Student: The target is 5-carboxymethyl-2-hydroxymuconate Delta-isomerase from Burkholderiaceae: MPHLIFEATPVIRRVIDFPQLAKAIHQGLASAGHALLGDLKSRLYDADAFLAGDDPSGQFIVVRLFLTKPRPPLIQRAMGQLIHDAIHEAIAHAGLDGWWQCCVLVIDASGAPYIKTVSQNDGVAREAVA

The starting antibody Fv, with heavy (HC) and light (LC) chains each numbered sequentially, is: VH: QVQLQESGPGLVKPSQTLSLTCSFSGFSLSTSGVVVGWIRQPSGKGLEWLAHIYSGDYAFYNPSLKSRLTISKDTSKNQVSLKITSVTAADTAVYFCARRKHSIAAFDSWGQGTLVTVSS VL: DIQMTQSTSSLSASVGDRVTITCRASQSISDYLNWYQQKPGKAVKLLIYWGKKLHSGVPSRFSGSGSGTDYTLTISSLQQEDFATYFCQQESFFYSTFGQGTKLEIK

Modelled complex:
Amino acid sequence: MPHLIFEATPVIRRVIDFPQLAKAIHQGLASAGHALLGDLKSRLYDADAFLAGDDPSGQFIVVRLFLTKPRPPLIQRAMGQLIHDAIHEAIAHAGLDGWWQCCVLVIDASGAPYIKTVSQNDGVAREAVA
Amino acid sequence: QVQLQESGPGLVKPSQTLSLTCSFSGFSLSTSGVVVGWIRQPSGKGLEWLAHIYSGDYAFYNPSLKSRLTISKDTSKNQVSLKITSVTAADTAVYFCARRKHSIAAFDSWGQGTLVTVSS
Amino acid sequence: DIQMTQSTSSLSASVGDRVTITCRASQSISDYLNWYQQKPGKAVKLLIYWGKKLHSGVPSRFSGSGSGTDYTLTISSLQQEDFATYFCQQESFFYSTFGQGTKLEIK
């Protein structure tokens, strides 16, 4: 049940094709065997007020990856690296000049309560299994 | 200069495992965003992508062949290997390794290729 | 998965001609399209990436155009050394697909 929360400063936000980027990340994670495609959820927030150190023009994107199911540390690192690499390709494709940063935080939330409901085509809500 | 060299067995019998090695210089898999891939070409036919492996310890495979393919790397030796299990005559091809440059998302440096023939 | 089609398998032209090679994707690929040149006895060479970006060291007579599903490679004035097979390729983060190739023969 991985959740991906993207926060991007304005210049990065404007150049990223987010639907395409999210699809590439979801399909990449599923193809690598690290998540079920249907379990992945991504959203993008604007970081309209921002500062990178003391550089007011410094752009960045941060992704928080919340893992609700336990995974070995090596797999957690591979998932974070995959997300990072996909974002780098998307920004390179957009041709962004100047200094920018891409950060991925992998957060093991498997010890926290997680409540999820899945609505099926028959209209019956069912408890999702991790 | 970036250089890649394929090595393989030349001849493999049906049902055996084909093992290929890509040795390269001028770049390292310890560098973030570096990717090495394998592409093959049967005689008189087009190019078929097989797999590629990232410096970040994940890999992707052609879905039609995934059950038979294993790609691996040895970063300290500058090598990437490919294994294809249960080979048939359809696996007879020239096998190329190539570097995929992350910043342009393209295979910008290719080896010369090595011919592998599957024959009883 | 995405399929790449080069409908012309071979093409004949003379030195000095303008040559156009076409490539069609089964769905939109957002300019993640590369062009490669293959000559007998030589390593495969990248020509164009992201639909239209010329790779370093490639002569300016080569250009790429198109968008969405339809892409073209153009050689503005064909040279003797341009006799080769040309492949388009869709490149995504997790999957790669080549077209069948177009062999360019000099009359």

Tutor: All structures and binding effects here are computed, not measured.

Student: HC Tyr54 grazes target Asp85, and HC Gly56 grazes target Ala78 and Gln81. Does predicted binding get worse or better with HC Y54F/G56D?

Tutor: Far worse, the predictions say, with no reliable placement on the target. The added carboxylate might repel target Asp85, but either substitution could be responsible.

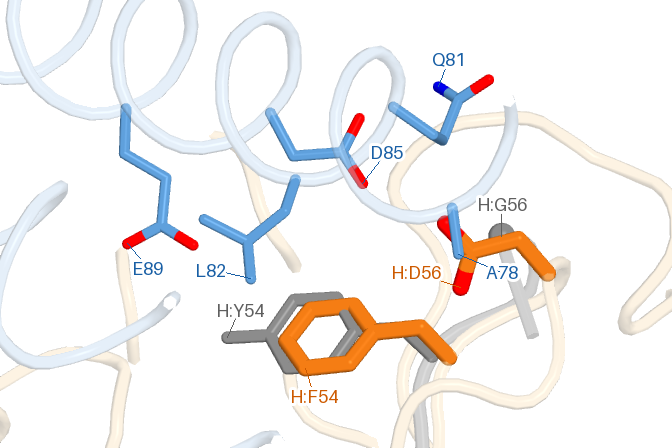
HC Y54F/G56D overlaid on the reference pose, with old side chains gray, new ones orange, and target residues, including Gln81 and Asp85, blue. Dashes in these pictures mark polar contacts in a single prediction; only those that persist from model to model count as bonds in the text.

Student: HC Phe60 rests against target Gly28, Ser31, Ala32 and Leu82, LC Tyr32 against target His93, and LC Phe93 against target Leu82, Asp85 and Ala86. Which way does computed affinity move with HC F60L plus LC Y32R/F93Y?

Tutor: Sharply downward, as modelled, and no convincing complex emerges. Altering these aromatic residues together probably disrupts packing, though their effects can't be separated.

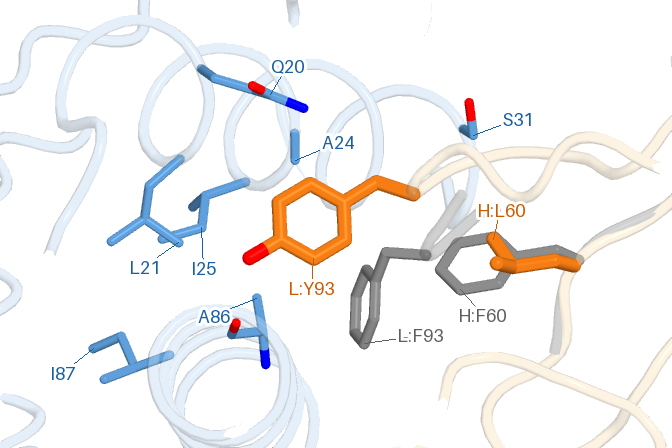
HC F60L and LC F93Y overlaid near target Leu21, Ala24, Ser31 and Ala86.

Student: HC Arg100 forms a salt bridge with target Glu89, and LC Phe94 lies against target Gln27 and Gly28. Is HC R100E plus LC F94L expected to hold the target more firmly?

Tutor: No, it is predicted to hold much less firmly, with no settled pose. Charge reversal plausibly turns attraction into repulsion, and losing the ring may contribute.

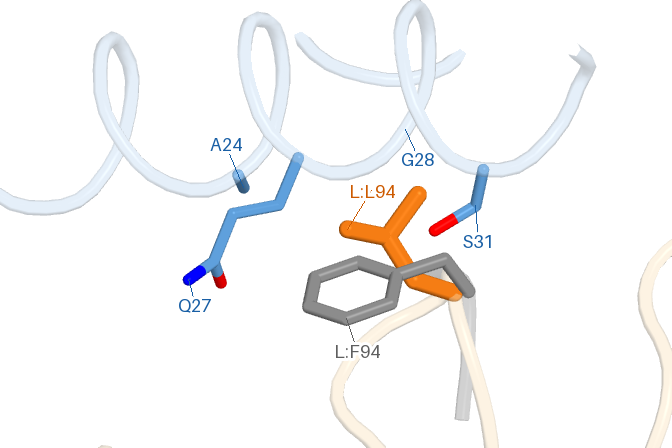
LC F94L overlaid near target Ala24, Gln27 and Gly28.

Student: Is weaker binding expected from HC G56S alone, where glycine only brushes target Ala78 and Gln81?

Tutor: Yes, far weaker binding is predicted, and the placement is uncertain. This spot may need glycine's small size or backbone freedom, which could also explain the first mutant.

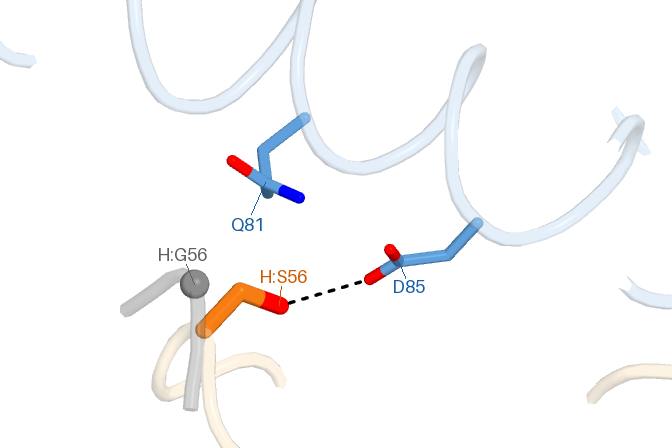
HC G56S with target Gln81 and Asp85.

Student: HC Ala105 skims target Glu89. LC Ser30 has a hydrogen bond to target Gln20 and a backbone one to His93. Is modelled binding worse or better with HC A105S plus LC S30N?

Tutor: Better, by prediction, so this mutant replaces the starting design as the reference. HC Ser105 hydrogen-bonds to and packs against target Glu89, while HC His102 loses its packing there. LC Asn30 keeps serine's bonds and adds packing against target Gln20. A hydroxyl suits a carboxylate, but either substitution might supply the gain.

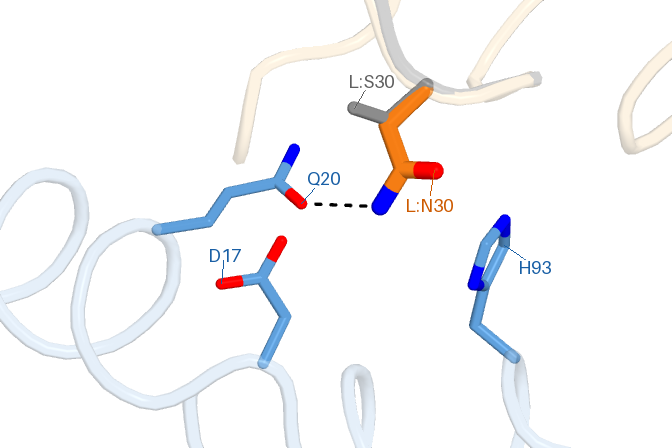
LC S30N with target Asp17, Gln20 and His93.

Student: HC Tyr54 grazes target Asp85, HC His102 presses against it, and LC Asn30 bonds to target Gln20 and His93. Where does computed affinity go with HC Y54F/H102K plus LC N30S?

Tutor: Predicted affinity stays about level, so the reference stands. HC Phe54 still grazes target Asp85, and HC Lys102 adds a salt bridge to it. LC Ser30 keeps the bonds but not the packing, and LC Phe93 reaches target Glu89. Gains and losses may cancel.

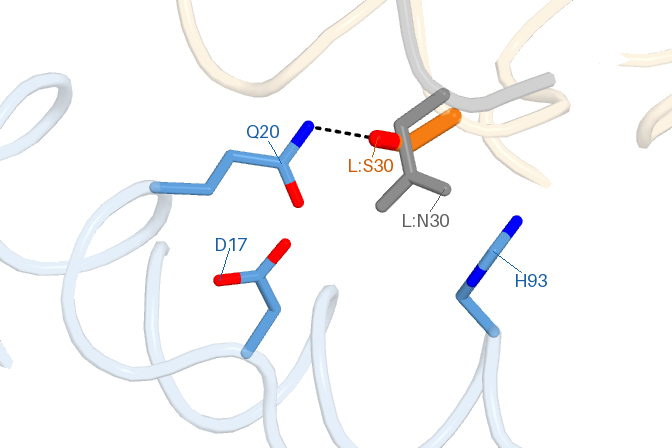
LC N30S with target Asp17, Gln20 and His93.

Student: LC Tyr32 leans on target His93. Is LC Y32S predicted to leave the target bound more firmly than the reference does?

Tutor: No, far less firmly in the prediction, without a dependable pose. Serine is probably too short to replace a broad ring against histidine.

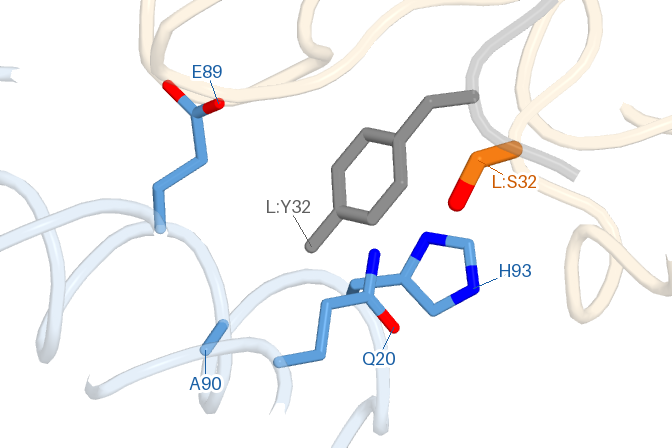
LC Y32S with target Gln20, Glu89 and His93.

Student: LC Phe94 covers target Gln27 and Gly28. Would one expect LC F94E to bind less well?

Tutor: Yes, much weaker binding is expected, and no clear arrangement appears. Glycine leaves a flat patch on the target's helix, which likely suits a ring better than a charge that prefers water.

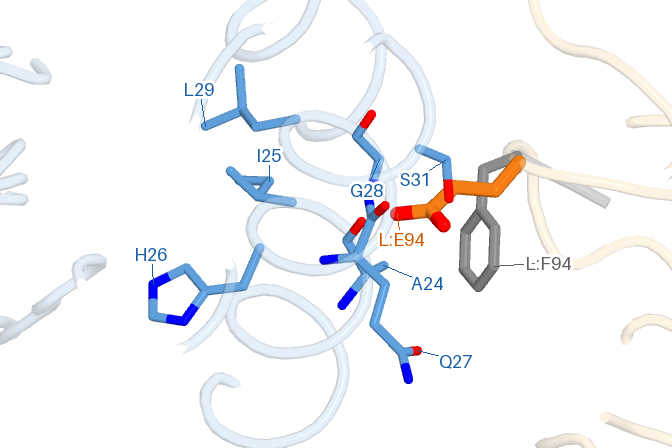
LC F94E overlaid near target Ala24, Gln27 and Gly28.

Student: HC Ala59 brushes target Ala32, HC Phe107 has no consistent target contact, and LC Asn30 engages target Gln20 and His93. Does modelled binding worsen or improve with HC A59S/F107S plus LC N30S?

Tutor: It is predicted to improve, making this the reference. HC Ser59 still only brushes target Ala32, HC Ser107 finds no lasting contact, and LC Ser30 keeps the hydrogen bonds while losing packing. These contacts don't explain the gain.

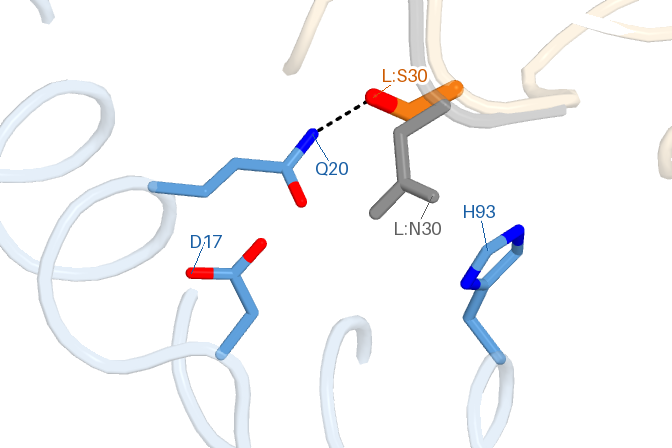
LC N30S beside target Asp17, Gln20 and His93.

Student: HC His102 now sits against target Asp85 and Glu89, hydrogen-bonding to the latter. Which direction does predicted affinity take with HC H102Y?

Tutor: Downward, as computed. Tyrosine contacts target Asp85, His88 and Glu89, but the hydrogen bond moves to Asp85. The larger ring may fit less comfortably between these acids.

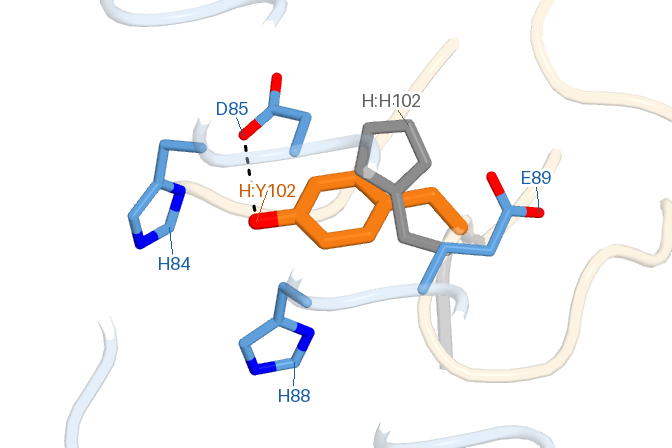
HC H102Y with target Asp85, His88 and Glu89.

Student: HC Asp57 just reaches target Ala78. Is the target expected to be held more firmly with HC D57Y?

Tutor: No, the modelled hold is far weaker, with no trustworthy pose. A bulky ring may crowd this edge, though so light a contact explains little.

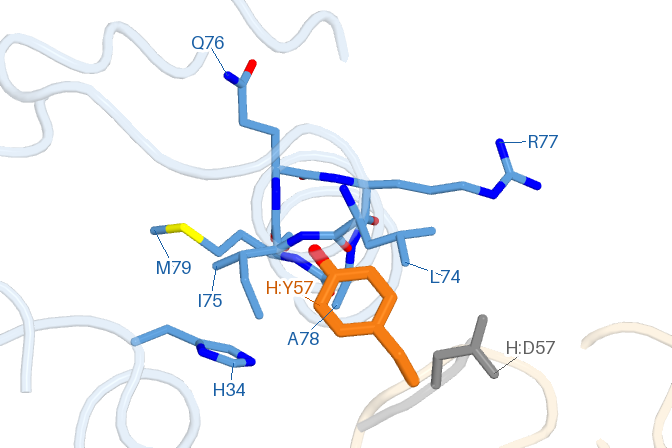
HC D57Y overlaid near target Leu74, Ile75 and Ala78.

Student: HC D57Y/F60V replaces that same aspartate and the ring lying on target Gly28, Ser31, Ala32 and Leu82. Is it expected to bind less well than the reference?

Tutor: Yes, far weaker binding is predicted, again without a clear placement. HC D57Y alone does similar damage, so this says little about valine.

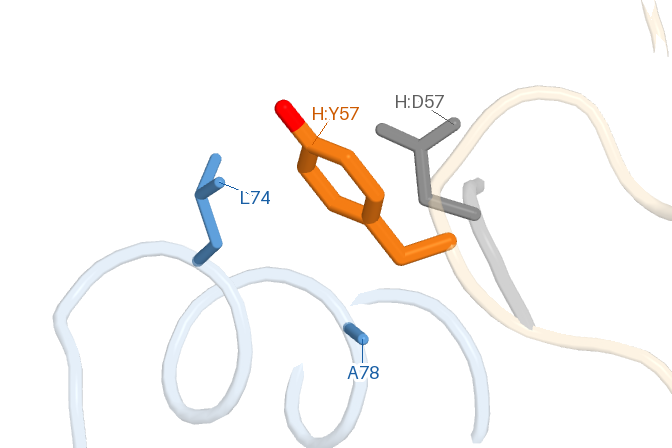
HC D57Y overlaid near target Leu74 and Ala78.

Student: HC F60T replaces only that ring, over the same target patch. Is computed binding worse or better?

Tutor: Better, according to the prediction, and this becomes the reference. HC Thr60 retains only the contact with target Ser31. However, HC Tyr61 gains a backbone hydrogen bond to target Ser31, HC Lys66 bonds to target Ala30's backbone, and LC Phe94 meets target Ala24. A smaller, polar residue may let its neighbours settle closer. Leucine and valine appear only in combinations, so size and polarity can't be disentangled.

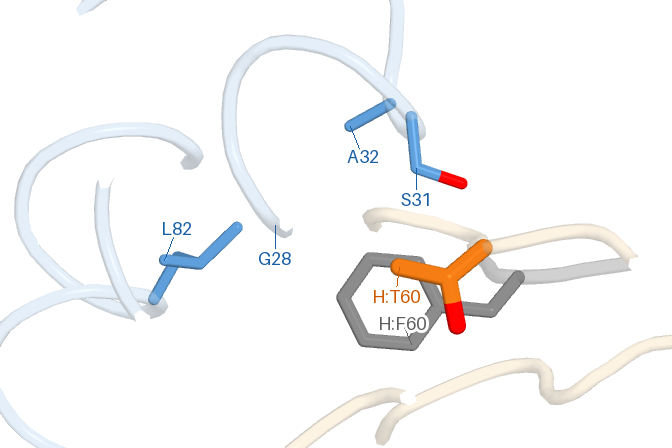
HC F60T with target Gly28, Ser31, Ala32 and Leu82.

Student: HC Tyr58 lies along target Gln81, Leu82 and Asp85, hydrogen-bonding to Asp85, and LC Tyr32 now touches target Gln20 and His93. Which way does modelled affinity move with HC Y58F plus LC Y32N?

Tutor: It is predicted to fall steeply, leaving the pose unresolved. Losing the HC hydroxyl may matter, but LC Y32S suggests that losing the LC ring could suffice.

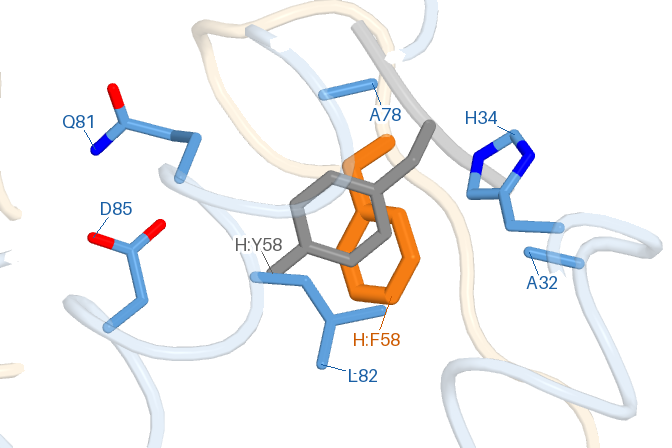
HC Y58F with target Gln81, Leu82 and Asp85.

Student: Which design is best overall?

Tutor: HC A59S/F60T/A105S/F107S with the original LC, predicted to bind far better than the start: VH: QVQLQESGPGLVKPSQTLSLTCSFSGFSLSTSGVVVGWIRQPSGKGLEWLAHIYSGDYSTYNPSLKSRLTISKDTSKNQVSLKITSVTAADTAVYFCARRKHSISASDSWGQGTLVTVSS VL: DIQMTQSTSSLSASVGDRVTITCRASQSISDYLNWYQQKPGKAVKLLIYWGKKLHSGVPSRFSGSGSGTDYTLTISSLQQEDFATYFCQQESFFYSTFGQGTKLEIK

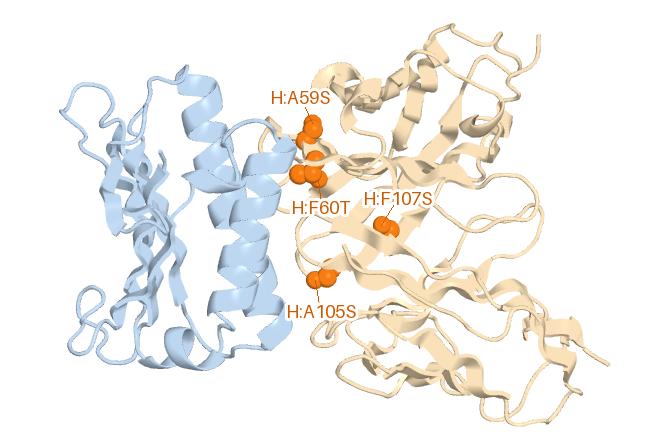
The final complex, with the target pale blue, the binder pale orange and side chains that differ from the start as orange spheres.

Student: What does this target want from a binder?

Tutor: The predictions favor hydrogen-bond donors and positive charge facing its acidic helix: HC Tyr58 at target Asp85, and HC Arg100, His102 and Ser105 at target Glu89. They favor aromatic packing from LC Tyr32 and Trp50 around target His93, and from LC Phe93 and Phe94 over the nonpolar surface around target Ala24 and Ala86. Small polar residues suit LC position 30, by target Gln20, and HC position 60, by target Ser31, where HC Lys66 bonds to the target's backbone.

They disfavor replacing HC Gly56, putting tyrosine at HC position 57 or 102, shrinking LC Tyr32, and placing an acid at LC position 94 or, probably, HC position 100.